# Mutations in a minibinder against an Hcp1 family effector

The target is an Hcp1 family type VI secretion system effector from Alphaproteobacteria.

Target sequence: MAIYLKFDSVKGSSTTEGFKDQIELNSFQWGAGLGVSSARGGSRTSSEPSVSEITASKVSDKSSQGLFKALLKGEPVGKGTISFTAASKGEAIAYATIDIEDVIVSGFSMSSGGDFPSESISLNFTKFDFVWIGRNDQQEGDPVHLIYDLETNKVNG

Starting binder sequence: SAEERLIKRMARLVNEAIQEMAAPRQSKEAFRAFRRFYAMFFRYLDGEASRSDVARELRAFLRIIKDDPRLGRFYPGFLEIYRELRRRQ

Here is the predicted structure of the unmutated complex.
């Protein structure tokens, strides 16, 4: 199984069919938190959710300079798409995607112990569309979208 | 091999189409037909379905997208795949 990141403005080194020139990720971390207080009498209150930046690891490839340059200039890279894929017979097919908007590369690090370098990146964004597509028709219904605007706190889906 | 090239072409086309097929603006009918074809393609890759099984689901999907203003752009590529699936080896 592999994870691919696409930016129109920054090419990666993937040669996988359907994901050519995308950035292959080795790991992906993303989440959100909601502060919840308890009150006597069974009522609870909550703050607004806090959606994290996406963090990911990758092997150094031809995207590395473009990502680091975007960070150093503070320039948005635009829209991005993260595709989660399942593999069979060496072919990768997406079963879920996350579209992110107004993306800024907010972190970049590179490390090596003498071998080919690995990198960590952090991505800031203002809106996402998380889509579950699924792998087969026996367990899955219509496409499920979760759309969240971080600037307005609007939830659609 | 010819089968390997066919599988690669199918995978590429599925991945190019997947975002548009799942988009909120698409008909649920189109997505469900796409999903059935996609699921059968996985079964075929795993040795659990025949070329005929994949072709049947792809034909149903092709009928839905043929004249669709947004999805019609995928029709020629998938039609070529369908024709190749129908050929005997």
């Amino acid at each position: 199984m592999a994870i691919y990141l696409k930016f129109d403005s920054v090419k990666g080194s993937s040669t996988t069919e359907g994901f050519k020139d995308q950035i292959e990720l080795n790991s992906f971390q993303w989440g959100a938190g909601l502060g919840v207080s308890s009150a006597r009498g069974g009522s609870r209150t909550s703050s607004e959710p806090s959606v994290s930046e996406i963090t990911a690891s990758k092997v150094s490839d031809k995207s590395s300079q473009g990502l680091f340059k975007a960070l150093l200039k503070g320039e948005p890279v635009g829209k991005g798409t993260i595709s989660f894929t399942a593999a069979s017979k060496g072919e990768a097919i997406a079963y879920a995607t996350i579209d992110i908007e107004d993306v800024i590369v907010s972190g970049f690090s590179m490390s090596s112990g003498g071998d080919f370098p690995s990198e960590s990146i952090s991505l800031n964004f203002t809106k996402f569309d998380f889509v579950w597509i699924g792998r087969n028709d026996q367990q899955e219904g219509d496409p499920v979208h979760l759309i969240y605007d971080l600037e307005t706190n609007k939830v659609n889906g | 091999s010819a089968e390997e090239r066919l599988i690669k072409r199918m995978a590429r086309l599925v991945n190019e189409a997947i975002q548009e097929m799942a988009a909120p603006r698409q008909s649920k009918e189109a997505f469900r037909a796409f999903r059935r074809f996609y699921a059968m393609f996985f079964r075929y890759l795993d040795g659990e379905a025949s070329r005929s099984d994949v072709a049947r689901e792809l034909r149903a999907f092709l009928r839905i997208i043929k004249d669709d203003p947004r999805l019609g752009r995928f029709y020629p590529g998938f039609l070529e795949i369908y024709r190749e699936l129908r050929r005997r080896q």

Every structure and binding outcome described here is computed rather than measured.

Candidate 1. With A22Y swapped in, the binder is predicted to bind much like the starting design. Ala22, in binder helix 1, hydrogen-bonds through its backbone to target His145. Tyrosine keeps that bond and lays its ring against target Val131, Ile133 and Pro143. Elsewhere, binder Lys8 and Ala11 gain packing, while binder Phe42 and Asp46 lose their contacts with target Ser88. The gains and losses may cancel, and the mutation is not kept.

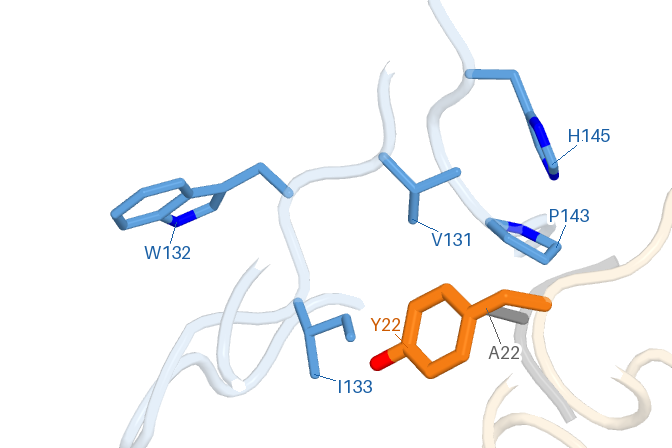
A22Y is shown with the old side chain in gray, the new one in orange, and target Val131, Ile133, Pro143 and His145 in blue. In every panel, a dashed line is a polar contact in that particular model; the text counts only contacts that most of the models share.

Candidate 2. Two mutations are made to the binder, A11R and R43D, and the predicted outcome is a decline in binding. Ala11 in helix 1 rests against target Glu91, whereas Arg43 in helix 2 has no consistent partner on the target. The mutant cannot be placed reliably, so its contacts are unknown. A long arginine may crowd position 11, but its effect cannot be separated from the charge reversal at position 43. Both mutations are dropped.

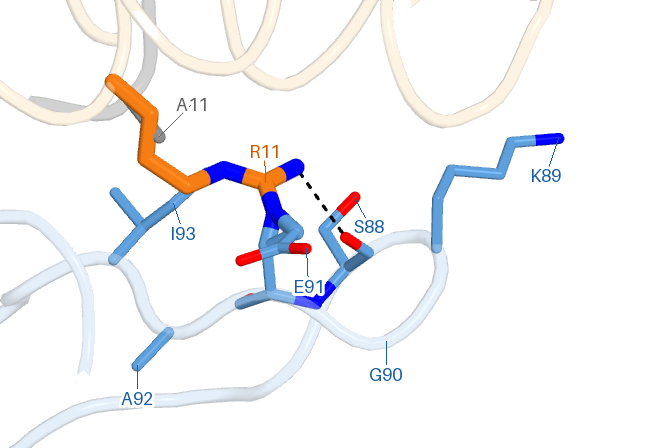
A11R is shown with target Ser88 through Ile93.

Candidate 3. Computationally, the binder carrying F31N and R43H compares unfavorably with the starting design. Phe31 in helix 2 lies against target Ile133, Asp142 and Pro143, while binder Arg43 makes no lasting contact. No dependable model of the new complex emerges. The short asparagine may fail to reach the surface that the ring covers, although neither mutation is tested alone. The starting design stays.

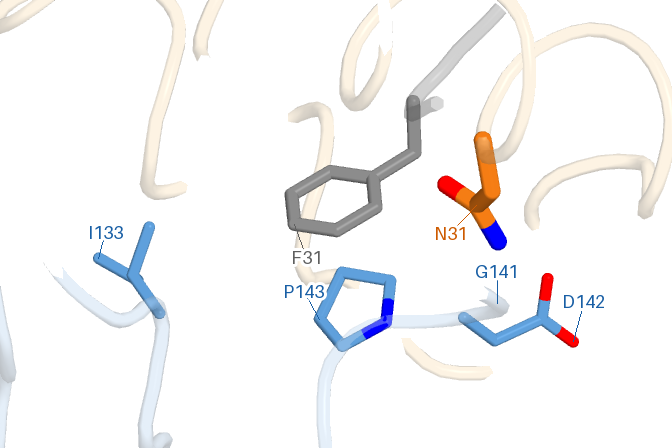
F31N is shown with target Ile133, Gly141, Asp142 and Pro143.

Candidate 4. After D46M, the binder is expected to bind more loosely. Asp46 in helix 2 forms a hydrogen bond with target Ser88, a role for which methionine is poorly suited. However, candidate 1 loses the same bond at no net predicted cost, and the placement of this mutant is uncertain, so the contacts do not settle the cause. Asp46 is retained.

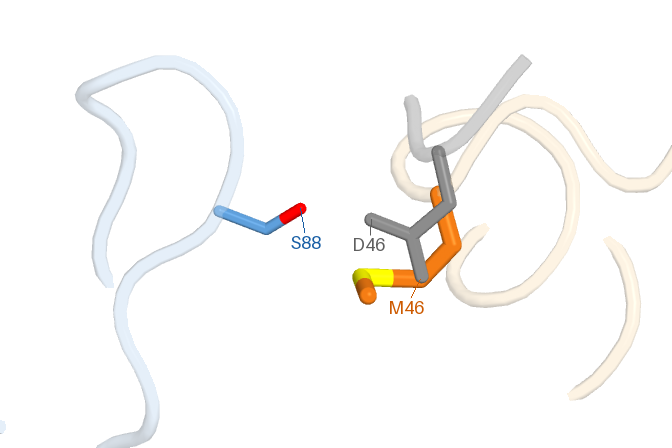
D46M is shown with target Ser88.

Candidate 5. For this binder, A11L is predicted to hinder binding severely. The methyl group of Ala11 sits directly against target Glu91, and with leucine there the binder finds no well-defined position on the target. The likely explanation is a lack of room for a larger side chain, which would also fit the arginine in candidate 2. The mutation is discarded.

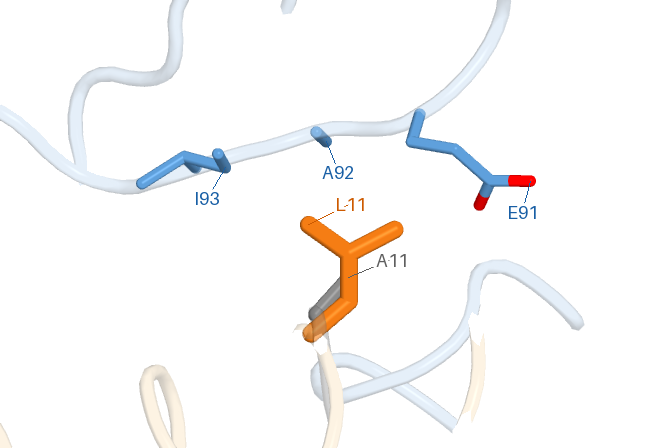
A11L is shown with target Glu91, Ala92 and Ile93.

Candidate 6. The complex with the binder bearing A23G is predicted to be far tighter than with the starting design. Ala23, in the loop after helix 1, only grazes target His145, whereas the Gly23 backbone hydrogen-bonds to target Asp99. Binder Ala22 and Pro24 release His145, and contacts shift along helix 1: Gln19 bonds to the backbone of target Gly18, Ala11 meets target Ile93, and Lys8 takes over from Ile7 in packing against target Glu91. Glycine allows backbone angles that other residues disfavor, which may let the helix settle into a better position. This becomes the best design so far.

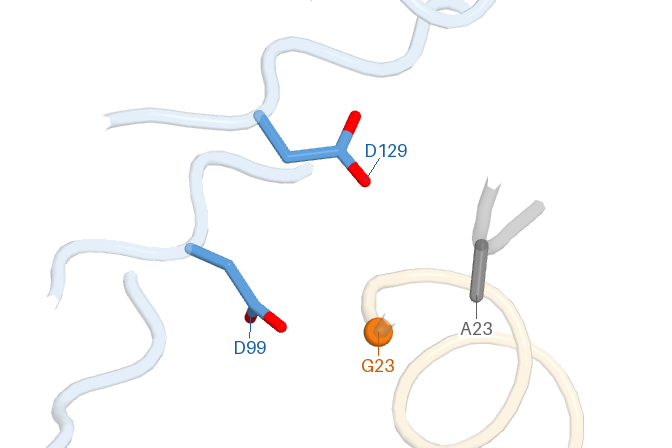
A23G is shown with target Asp99 and Asp129, with the old binder overlaid on the new pose.

Candidate 7. With A22N and Y38F swapped in, the binder is predicted to be weaker than the best design so far. Ala22 now lies against target Thr97, and asparagine instead hydrogen-bonds to target Asp99, while the backbone of binder Gly23 gains a bond to target Asp129. In helix 2, Phe38 keeps the ring contacts with target Ile93 and Ile133. It loses the tyrosine's hydrogen bonds to the backbone of target Ala94 and Gly134, along with packing against Gly134 and Arg135. The missing hydroxyl is a plausible cause, though the pairing leaves this unproven. Neither mutation is kept.

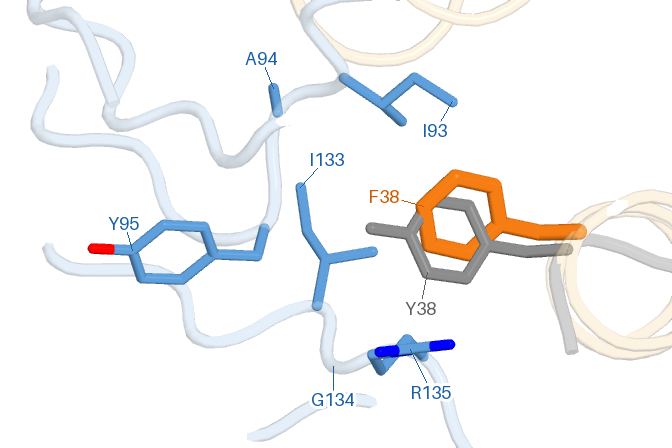
Y38F is shown with target Ile93, Ala94, Ile133, Gly134 and Arg135.

Candidate 8. The mutation R25K is made, and the computed outcome is essentially no change in binding. Arg25 in the binder loop leans on target His145 and hydrogen-bonds to the backbone of target Gly157. Lysine keeps the positive charge but has no persistent contact, and binder Ile18 also parts from target Ile133. The arginine's contacts therefore seem to contribute little. The best design so far is unchanged.

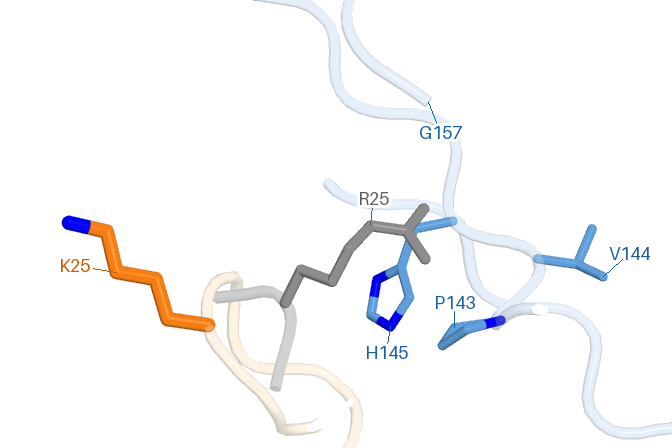
R25K is shown with target Pro143, Val144, His145 and Gly157.

Candidate 9. Computationally, the binder carrying G23H binds much less favorably than the best design so far. The loop loses its backbone bond to target Asp99, and histidine merely brushes target His145. The helix 1 contacts gained in candidate 6 disappear, and binder Ile7 and Ala22 return to their starting partners. Alanine and histidine thus give similar arrangements, which suggests that the absence of a side chain is what matters here. Gly23 stays.

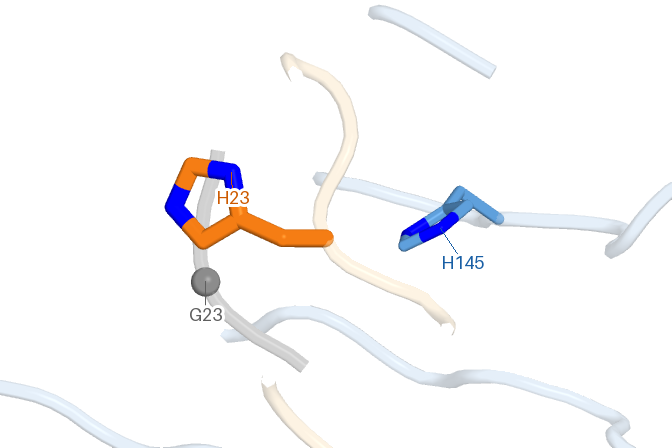
G23H is shown with target His145, with the old binder overlaid on the new pose.

Candidate 10. After R32M and F34Y, both in helix 2, the binder is expected to hold the target more loosely. Arg32 forms a salt bridge with target Asp142 and touches target Pro143. Methionine lies against both residues but cannot pair with the charge. Phe34 has only marginal contact with target Ile133, and tyrosine makes no stable contact. Loss of the salt bridge is a reasonable explanation, but no candidate isolates it. Both mutations are dropped.

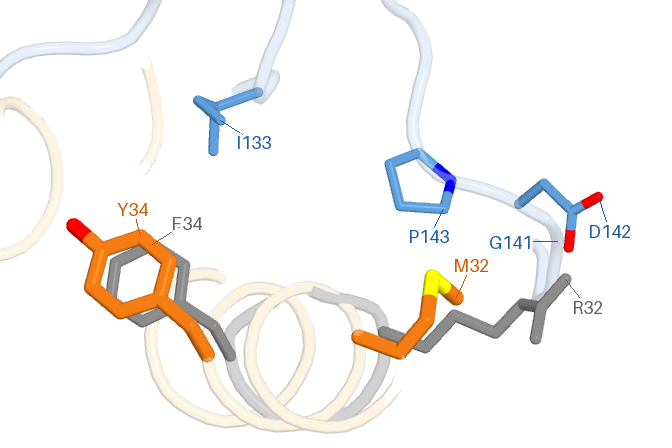
R32M and F34Y are shown with target Ile133, Asp142 and Pro143.

Candidate 11. For this binder, L45D greatly hinders predicted binding. Leu45 in helix 2 rests against target Lys89, and the aspartate variant cannot be positioned with confidence. An acid might seem a natural partner for lysine, but much of a lysine side chain is hydrocarbon. Leucine probably supplies nonpolar contact that a short, strongly hydrated aspartate cannot. Leu45 is retained.

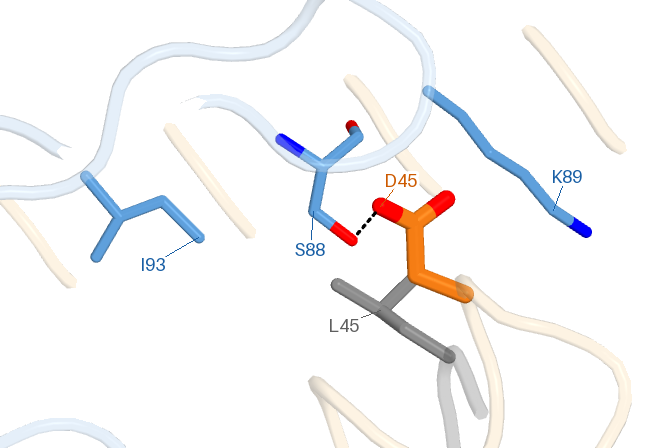
L45D is shown with target Ser88, Lys89 and Ile93.

Candidate 12. The complex with the binder bearing A11S is predicted to be far looser than with the best design so far. Ala11 fits against target Glu91 and Ile93, whereas serine adds a hydrogen bond to Glu91 and loses Ile93. Among other shifts, binder Lys8, Gln19 and Ala22 lose packing against target Glu91, Phe19 and Thr97, respectively. Taken with the leucine and arginine variants, this suggests that position 11 needs to be both small and nonpolar. The mutation is not kept.

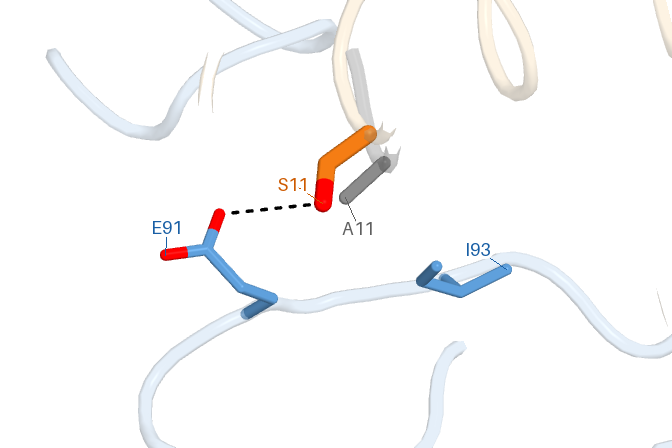
A11S is shown with target Glu91 and Ile93.

Candidate 13. With F31E swapped in, the binder ends up much stronger in the predictions. Phe31 covers target Val131, Ile133, Pro143 and His145. Glutamate gives up part of that surface but stays against Pro143 and hydrogen-bonds to His145. Binder Arg35 also gains a bond to the backbone of target Ile133, although binder Ala11 and Ala22 lose contact with target Ile93 and Thr97. The new hydrogen bonds appear to outweigh the lost packing, and the asparagine of candidate 3 may be too short to do the same. F31E joins A23G in the best design so far.

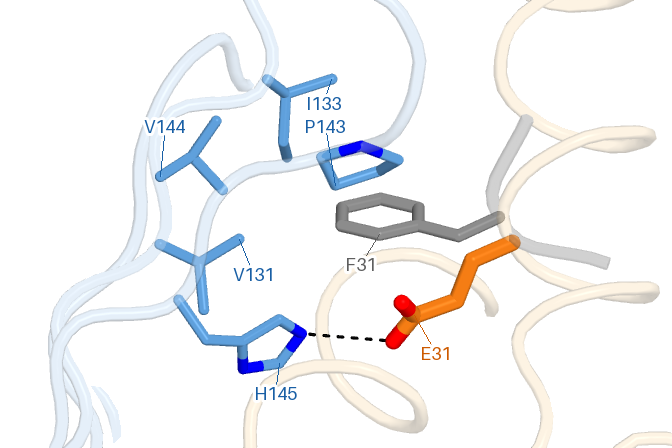
F31E is shown with target Val131, Ile133, Pro143 and His145.

Candidate 14. The mutation E31M is made, and the predicted outcome is a decline in binding. Methionine preserves the contact with target Pro143 but loses the hydrogen bond to target His145, and no other contact changes. This supports the inference that the carboxylate contributes through that bond. The best design so far keeps its glutamate.

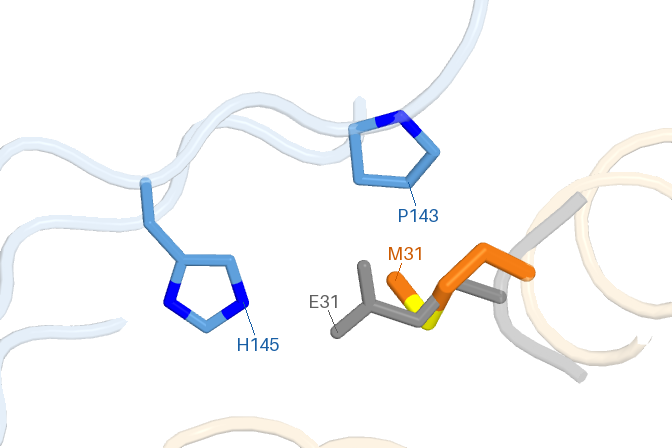
E31M is shown with target Pro143 and His145.

Candidate 15. Computationally, the binder carrying N15D compares very unfavorably with the best design so far. Asn15 in helix 1 sits against target Phe19 and hydrogen-bonds to the backbone of target Ala92 and Ala94. Aspartate keeps Phe19 and Ala94 and touches target Ile93, but loses the bond to Ala92. An amide can both donate and accept hydrogen bonds, whereas a carboxylate only accepts them. The mutation probably leaves a backbone carbonyl unpaired beside a partly buried charge, and it is discarded.

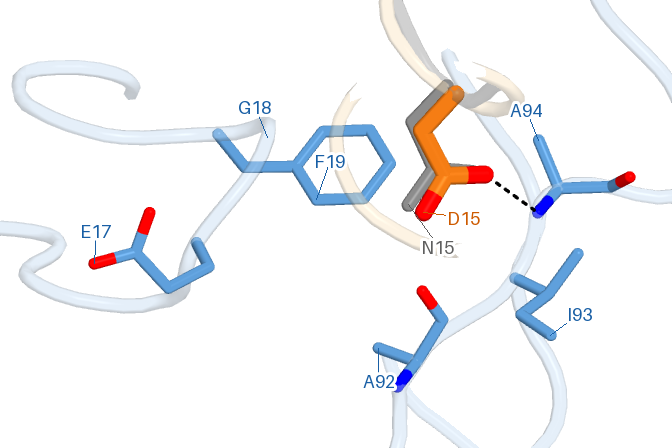
N15D is shown with target Phe19, Ala92, Ile93 and Ala94.

Candidate 16. After Y38R and F42E, both in helix 2, the binder is expected to bind far more loosely. Arg38 reproduces the tyrosine's bonds to the backbone of target Ala94 and Gly134 and still meets Ile133, but no longer covers target Ile93. Phe42 lies against target Ser88, Ile93 and Arg135, which glutamate scarcely reaches. Binder Phe41 also loses Ile93, and binder Lys8 loses packing against target Glu17 and Glu91. Stripping the aromatic cover from Ile93 is the likely problem, though each mutation's share is unknown. Neither is kept.

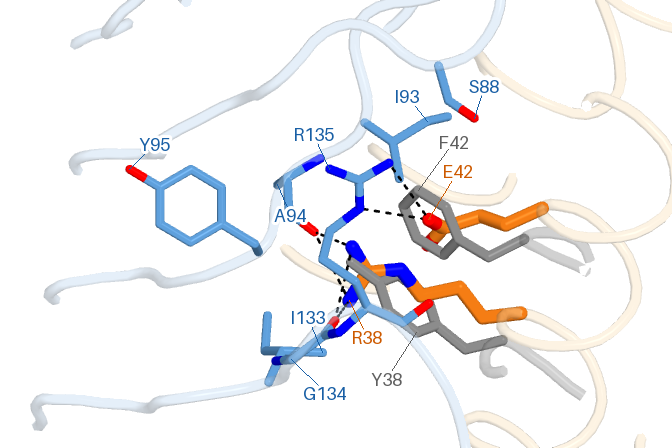
Y38R and F42E are shown with target Ser88, Ile93, Ala94, Ile133, Gly134 and Arg135.

Candidate 17. For this binder, P24T together with E31M is predicted to help binding. Pro24 in the loop has no regular target contact, and threonine only skims target Asp129 and His145. Met31 again keeps target Pro143 and loses the bond to His145, while binder Ala22 regains target Thr97. Because E31M alone is unfavorable in candidate 14, the gain points to P24T, at least alongside methionine. Threonine's faint contacts explain little, but removing the rigid proline may let the loop relax. Both mutations are carried forward.

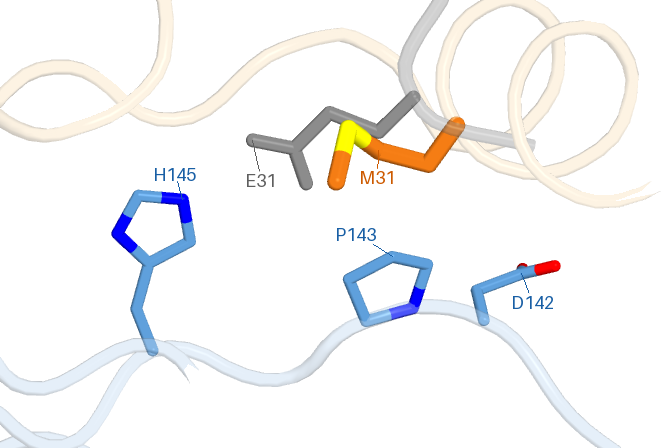
E31M is shown with target Asp142, Pro143 and His145.

Candidate 17 is the best design overall. It differs from the start by A23G, P24T and F31M, has a confidently modelled interface, and is predicted to bind far better.

Final binder sequence: SAEERLIKRMARLVNEAIQEMAGTRQSKEAMRAFRRFYAMFFRYLDGEASRSDVARELRAFLRIIKDDPRLGRFYPGFLEIYRELRRRQ

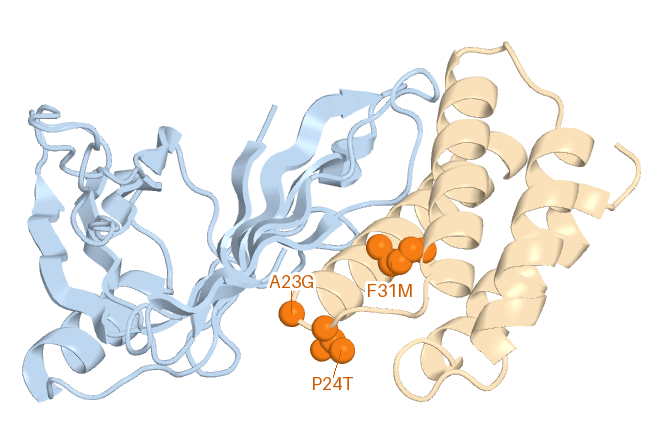
The final complex is shown with the target in pale blue, the binder in pale orange, and side chains that differ from the start as orange spheres.

The predictions favor a binder that covers target Ile93 and Ile133 with nonpolar groups and hydrogen-bonds to the nearby backbone. Binder Ile18, Tyr38, Phe41 and Phe42 provide the cover, while Asn15, Arg35 and the Tyr38 hydroxyl provide the bonds. Single mutations most clearly support an amide at position 15, a small nonpolar residue at 11 and a hydrophobic one at 45. The evidence for Tyr38 and Phe42 comes from paired mutations, and that for Ile18, Arg35 and Phe41 from contacts alone. Around this center, basic binder residues Lys8, Arg12 and Arg32 face target Glu91, Glu17 and Asp142.

In the binder loop, the predictions favor glycine at 23 and, alongside Met31, threonine over proline at 24. Position 31 appears to suit a long, flexible side chain against target Pro143. Glutamate outperforms phenylalanine and methionine when Pro24 is present, and is untested with Thr24. The changes to avoid are bulk or polarity at 11, a side chain at 23, an acid at 15 or 45, and charged replacements for the aromatic pair at 38 and 42.